The target is a WGR domain-containing protein from the Asgard group, possibly a single domain of it: MTPDVNKTGRYENQEKFKFWSGEIRGNFVTIRFGNIGTSGHCSSKEFPSQAAAENFLKKRKEEKIAEGFSLVEEEE

The starting antibody Fv, numbered sequentially along each chain: VH: EVQLLESGGGLVQPGGSLRLSCAASGFILNELNEMWVRQAPGKGLEWVSGIDIIFETEVYADSVKGRFTISRDNSKNTLYLQMNSLRAEDTAVYYCAYSDGDGGSPWAIDIWGQGTMVTVSS VL: DIQMTQSPSTLSASVGDRVTITCRASQSISDYLAWYQQKPGKAPKLLIYKASNLQSGVPSRFSGSGSGTEFTLTISSLQPDDFATYYCQQDKSPGTFGQGTKVEIK

Backbone model:
Amino acid sequence: MTPDVNKTGRYENQEKFKFWSGEIRGNFVTIRFGNIGTSGHCSSKEFPSQAAAENFLKKRKEEKIAEGFSLVEEEE
Amino acid sequence: EVQLLESGGGLVQPGGSLRLSCAASGFILNELNEMWVRQAPGKGLEWVSGIDIIFETEVYADSVKGRFTISRDNSKNTLYLQMNSLRAEDTAVYYCAYSDGDGGSPWAIDIWGQGTMVTVSS
Amino acid sequence: DIQMTQSPSTLSASVGDRVTITCRASQSISDYLAWYQQKPGKAPKLLIYKASNLQSGVPSRFSGSGSGTEFTLTISSLQPDDFATYYCQQDKSPGTFGQGTKVEIK
């Protein structure tokens, strides 16, 4: 079985000069966000369950894609 | 040029309400951690409220919880602080404040407004 | 809440002096510590972020050190422009300030 880790991959918005990525480990979501070329800001939040964390990250990713972010590095 | 324009301060009686505004130019608020910090005359800095841009979570100091509401209007690039049930101890200069989070410092403030005075007295 | 305690509250010094201000956190904040300078009637100005990193435009006579619960701001050779009040701030969570240290002319 694969570990309890999901990564979105790296997303970038060249117009805003920003990157975004997310990761789930258990019921924790970790998001990194900042200017392209920097290490950015990293923050984590614990959710009541893994399902809640997954739902949040999926929704946040969809919002970033709608804002014009596009995938530049695949999840692996 | 990056500018923060605070408004809405003034004199108000205890129990009254005020809404502070902070209009920003030169950047988009929803890409920065956003805060209000206050300073009573002759006293130190006190963090009041903030919005975490990453998780979009509103956070309040215990001293203002239930009385103050932070909010933003992205279309106007403006941060607000609604202050209800005001008390004498809320008398202070109120600063709007921003952190871009670059370099891994999520709440360090690199952009400050000039402040707006709120005086709560009879 | 994380409590931040600065010492001293007031410090008298002369131009050219080495000045040291300390800040203690009630629990570990790793290196999530910022230092600010504030002059009367002005908004604060960021000096140091992430405990030891100099903000752009800040003179190199300012330095920060520490991690965990103990932090230090040092001014290696005090200049006339440095008489001000200094604040530490933890920024690991929505940020709590120390009570301030006023640096006055001796």

Every structure and binding effect here is a computational prediction, with no experimental measurement behind it.

## VH position 102

We begin in CDR-H3, with glutamate in place of VH Asp102, which hydrogen-bonds to the target's Asn35. Under this change, the predicted interface becomes neither stronger nor weaker. Glutamate makes the same bond, so either length of acid seems to serve. The starting design remains our template.

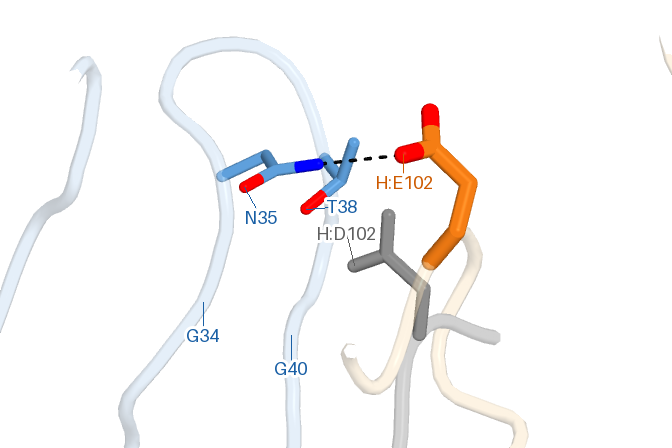
Glutamate in place of VH Asp102 near target Asn35 and Thr38, with the old side chain gray, the new one orange and the target's residues blue. These views use one predicted model apiece and draw its polar contacts as dashes; only those that persist from model to model count as bonds in the text.

## VH position 56

In CDR-H2, we put aspartate in place of VH Glu56, which only grazes Arg60 on the target's helix. All told, this variant is predicted to bind about the same. Aspartate forms a salt bridge with Arg60, but that brings no clear gain, and the template stands.

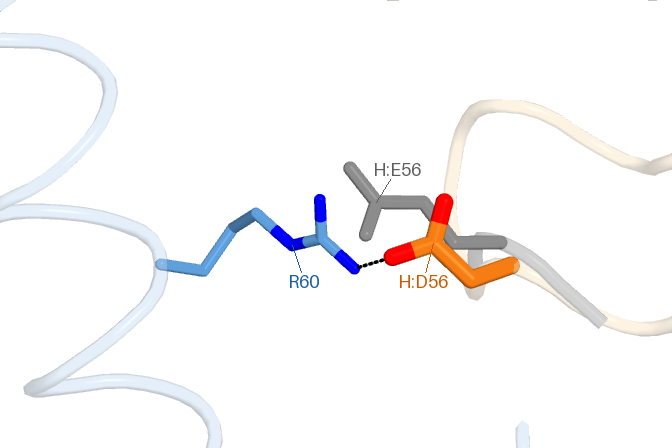
Aspartate in place of VH Glu56, with target Arg60.

## VH position 53

Now take valine in place of VH Ile53, which brushes target Phe33 and Arg60. The expected effect on affinity is beneficial, and this becomes the template. Valine packs against target Phe33 and His41, while VH Asn33 gains a hydrogen bond to that histidine. Dropping one carbon may let the loop settle closer to the target's strands.

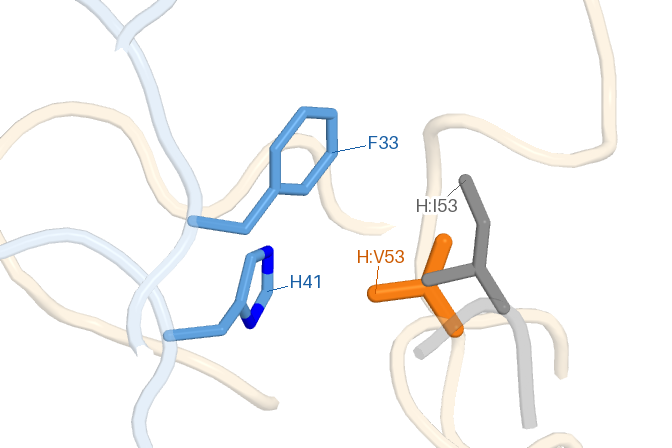
Valine in place of VH Ile53, with target Phe33 and His41.

## VH position 54

Next door, we try alanine in place of VH Ile54. The isoleucine lies against target Ile31, Phe33, His41, Cys42 and Ser43, and its backbone hydrogen-bonds to Arg60. In the model, alanine favors complex formation, so we carry it forward.

Alanine retains Ile31, Phe33 and the backbone bond. Although VH Asn33 and Val53 lose target His41, Val53 gains a backbone bond to target Arg60, VH Glu56 forms a salt bridge with that arginine, and VH Phe55 reaches target Phe47. Less bulk probably lets these neighbors seat better.

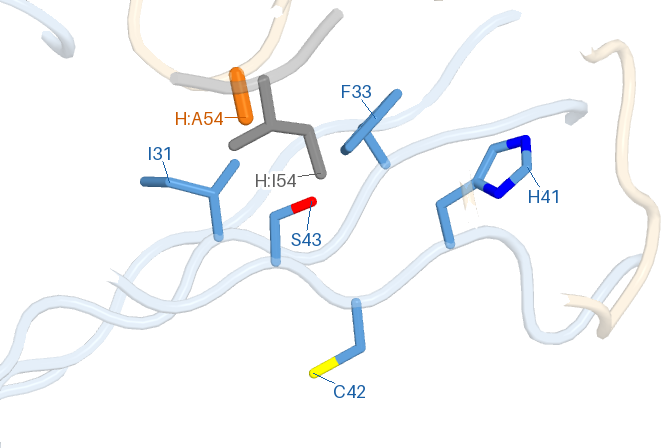
Alanine in place of VH Ile54, with target Ile31, Phe33, His41, Cys42 and Ser43.

## VH position 54 again

What about glycine in place of VH Ala54, whose methyl rests on target Ile31 and Phe33? Against the template, this is predicted to be a far poorer binder. The backbone bond survives, but the packing vanishes, as does a salt bridge from VH Asp100 to target Lys18. We keep alanine, which seems to fill a small hydrophobic space and may also steady the loop.

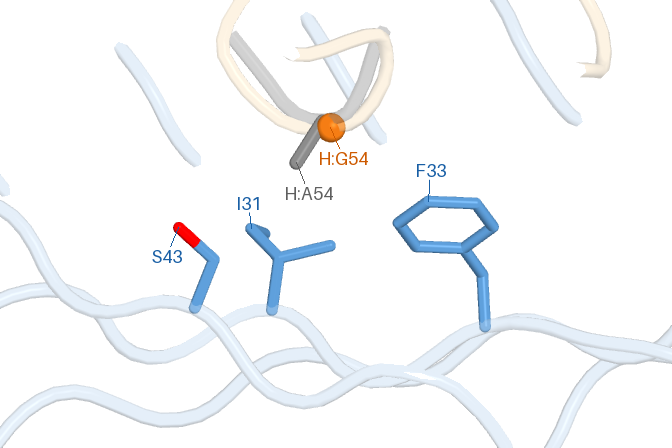
Glycine in place of VH Ala54, with target Ile31, Phe33 and Ser43.

## VH position 106

Back in CDR-H3, we put leucine in place of VH Pro106, which sits against target His41. Under this change, the modelled interface becomes much weaker. Leucine touches both His41 and Ser43, yet VH Asp100 loses its salt bridge to target Lys18, and VH Glu31 stops packing on target Lys16. Proline's rigid ring may hold the loop in shape, and it stays.

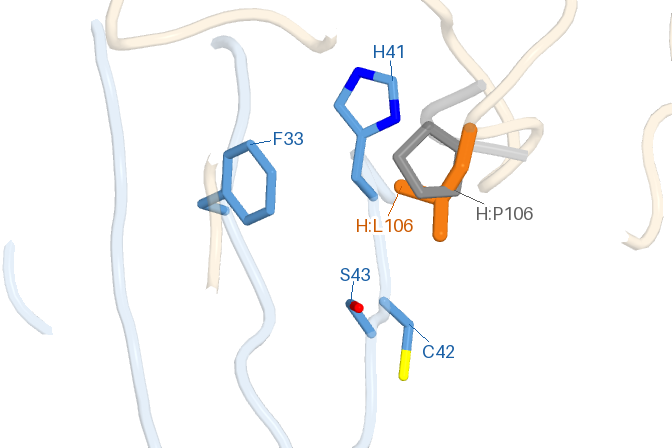
Leucine in place of VH Pro106, with target Phe33, His41 and Ser43.

## VH positions 30, 55 and 99

Here we combine threonine in place of VH Asn30, leucine in place of Phe55, and isoleucine in place of Ser99. Asn30 and Ser99 lightly touch target Lys16 and His41, respectively. Phe55 nestles among target Val29, Ile31, Ser43, Ser44, Lys45, Phe47 and Phe56.

All told, the variant is predicted to bind far more weakly, and we set it aside. It has no reliable docked arrangement, so we cannot read its contacts. Losing the well-packed aromatic ring is a plausible cause, but no variant tests that alone.

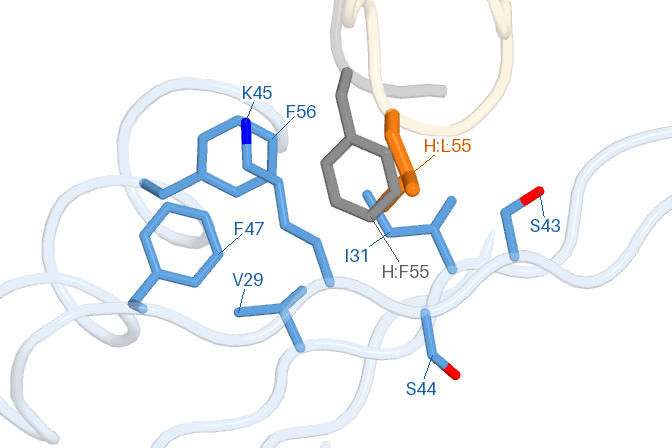
Leucine in place of VH Phe55, with target Val29, Ile31, Lys45, Phe47 and Phe56.

## VH position 31

In CDR-H1, consider glutamine in place of VH Glu31. The glutamate packs on target Lys16 and Lys18 and forms salt bridges with Lys16 and Lys64, though it also lies near the like-charged Glu67. The predicted effect on affinity is detrimental. Glutamine hydrogen-bonds to Glu67 but gives up both bridges, suggesting that attraction to the lysines outweighs the repulsion. The template keeps its acid.

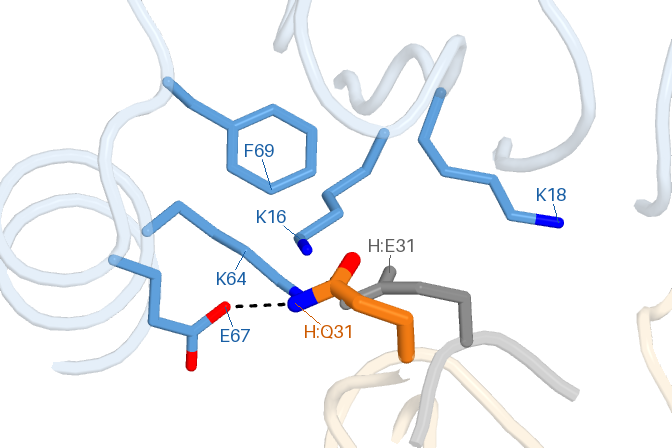
Glutamine in place of VH Glu31, with target Lys16, Lys18, Lys64 and Glu67.

## VH position 57

Next comes aspartate in place of VH Thr57, a CDR-H2 residue that just reaches target Lys45. This likely favors complex formation in the model, and it joins the template. Aspartate makes a salt bridge with the lysine, which probably explains the gain: a neutral neighbor has become a complementary charge.

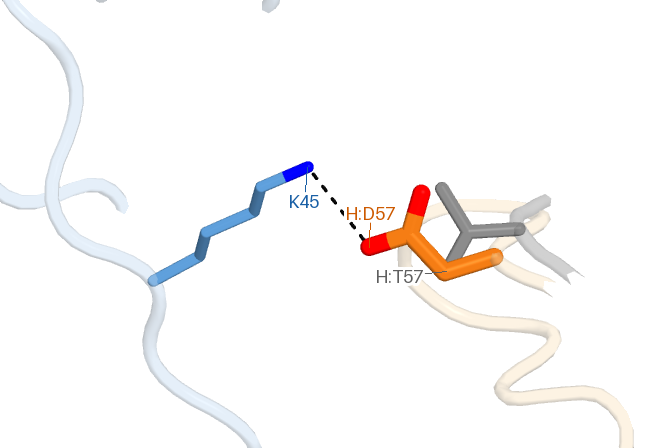
Aspartate in place of VH Thr57, with target Lys45.

## VH position 100

We put threonine in place of VH Asp100, which forms a salt bridge with target Lys18 and a hydrogen bond with Asn35. Against the template, we get a poorer predicted binder, so aspartate stays. Threonine finds no lasting partner, and VH Glu31 loses its bridge to target Lys64. Contacts gained elsewhere apparently cannot replace a carboxylate that serves two target residues.

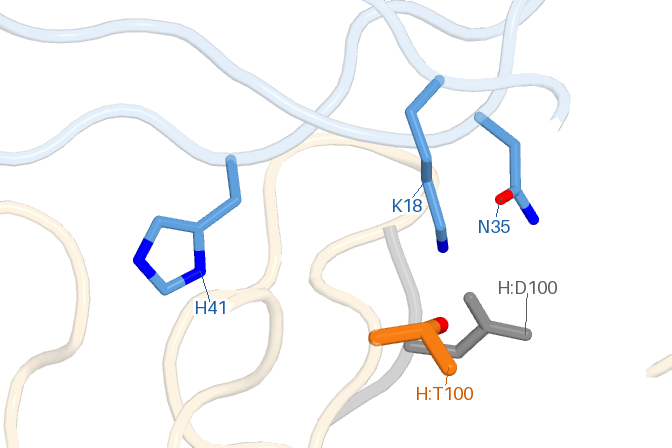
Threonine in place of VH Asp100, with target Lys18, Asn35 and His41.

## VH position 101

Now we try serine in place of VH Gly101, which skims target Gly34, Asn35, Thr38, Gly40 and His41. Under this change, the computed interface strength is about the same. Serine only brushes His41, so a small side chain seems to fit without adding anything. The template is unchanged.

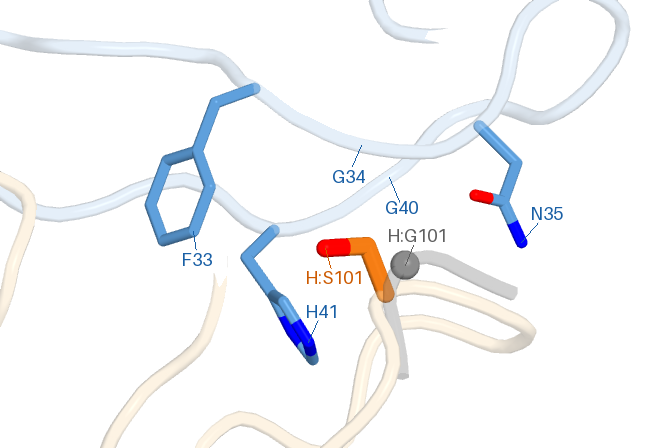
Serine in place of VH Gly101, with target Gly34, Asn35, Gly40 and His41.

## VH positions 100, 102 and 105

This variant has serine in place of both VH Asp100 and Asp102, and aspartate in place of Ser105. Both original aspartates bond to target Asn35, Asp100 also pairs with Lys18, and the backbone of Ser105 bonds to His41.

All told, it is predicted to bind more weakly, and we leave it behind. None of the new residues holds a stable contact, and VH Glu31 loses target Lys64 and Phe69. That fits the earlier cost of replacing Asp100, though we cannot divide the blame.

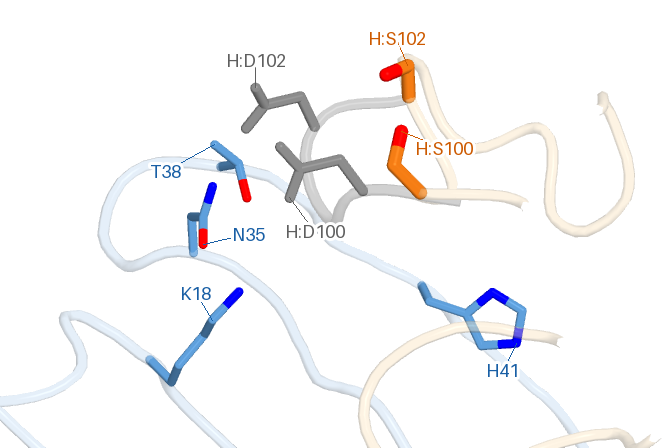
Serine in place of VH Asp100 and Asp102, with target Lys18, Asn35, Thr38 and His41.

## VH positions 31, 56 and 101

Across three loops, we put aspartate in place of VH Glu31, glycine in place of Glu56, and threonine in place of Gly101. Glu31 bridges to target Lys16 and Lys64 and packs on Lys16, Lys18 and Phe69. Glu56 pairs with target Arg60 but sits near the like-charged Glu63, while Gly101 makes only glancing contacts.

The expected effect on affinity is strongly beneficial, and all three enter the template. Asp31 keeps both bridges without the packing. Gly56 gives up its contacts, shedding attraction and repulsion alike. Thr101 makes a backbone hydrogen bond to target His41, and VH Asp102 trades target Asn35 for backbone bonds with Thr38 and Gly40. A better-seated CDR-H3 may explain the gain, but the credit belongs to the set.

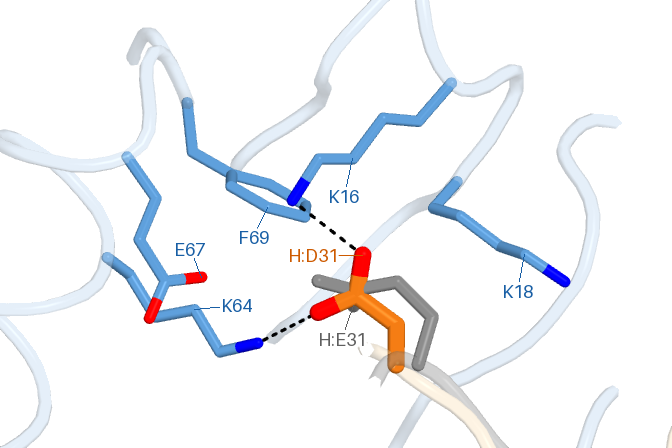
Aspartate in place of VH Glu31, with target Lys16, Lys18, Lys64, Glu67 and Phe69.

## VH positions 54, 57 and 103

Now glutamine goes in place of each of VH Ala54, Asp57 and Gly103. Ala54 packs on target Ile31 and Phe33, Asp57 pairs with Lys45, and Gly103 grazes Ser39, Gly40 and His41. The combination is predicted to disfavor complex formation strongly, so the template stands.

Gln54 keeps its packing and adds a hydrogen bond to target Trp20, but Gln57 loses the salt bridge and Gln103 merely brushes target Thr38. VH Val53 also comes off target Phe33, and VH Asp100 off target Asn35. Crowding and lost charge could both contribute.

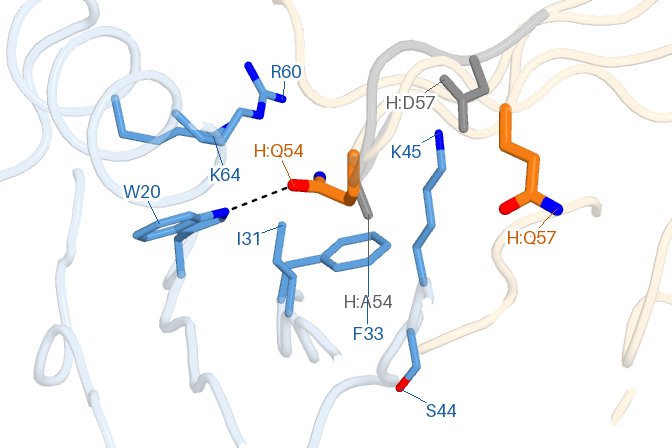
Glutamine in place of VH Ala54 and Asp57, with target Trp20, Ile31, Phe33, Lys45 and Arg60.

## VH position 32

In CDR-H1, we try tryptophan in place of VH Leu32, which has only a faint contact with target Lys18. Against the template, the prediction is a much poorer binder, and leucine stays. Tryptophan makes no sustained target contact. VH Asp102 returns to target Asn35, losing its backbone bonds to Thr38 and Gly40, and VH Pro106 leaves target Phe33. The large ring may be displacing CDR-H3.

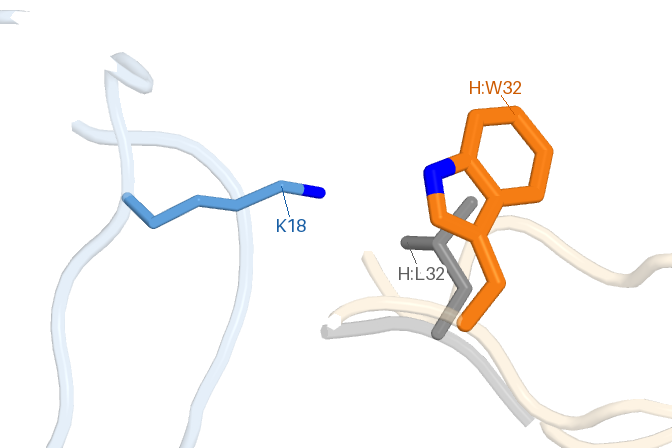
Tryptophan in place of VH Leu32, with target Lys18.

## What this target wants

The best design overall carries VH Asp31, Val53, Ala54, Gly56, Asp57 and Thr101, with VL unchanged: VH: EVQLLESGGGLVQPGGSLRLSCAASGFILNDLNEMWVRQAPGKGLEWVSGIDVAFGDEVYADSVKGRFTISRDNSKNTLYLQMNSLRAEDTAVYYCAYSDTDGGSPWAIDIWGQGTMVTVSS VL: DIQMTQSPSTLSASVGDRVTITCRASQSISDYLAWYQQKPGKAPKLLIYKASNLQSGVPSRFSGSGSGTEFTLTISSLQPDDFATYYCQQDKSPGTFGQGTKVEIK

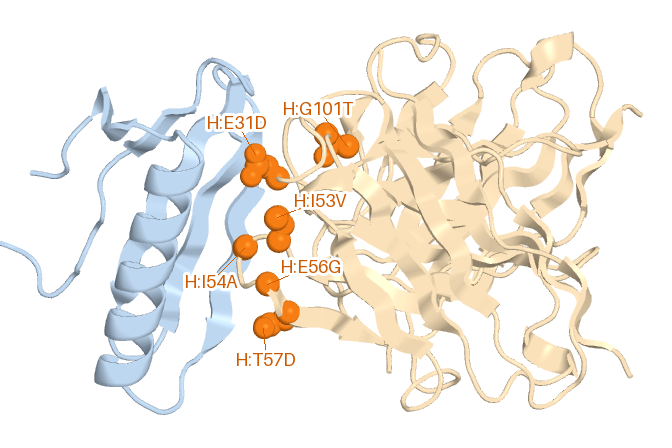
The final complex, with the target pale blue, the binder pale orange and the side chains that differ from the start as orange spheres.

Its interface is confidently modelled, and its predicted binding is far better than the starting design's.

The predictions favor compact hydrophobic residues against target Ile31 and Phe33: valine at VH 53 and alanine at 54, where glycine appears too small. Beside them, VH Phe55 spans the strands and reaches the helix, so an aromatic ring looks worth keeping, though it is never changed alone.

Around that patch, they favor acids facing the target's lysines: VH 31 for Lys16 and Lys64, VH 57 for Lys45, and VH 100 for Lys18. An acid at VH 56, facing Arg60, appears dispensable. In CDR-H3, they favor proline at 106 and a loop that lays its backbone along target Thr38, Gly40 and His41.

What the predictions advise against is neutralizing the lysine-facing acids, stripping the methyl from VH 54, or adding bulk at VH 32 or 106.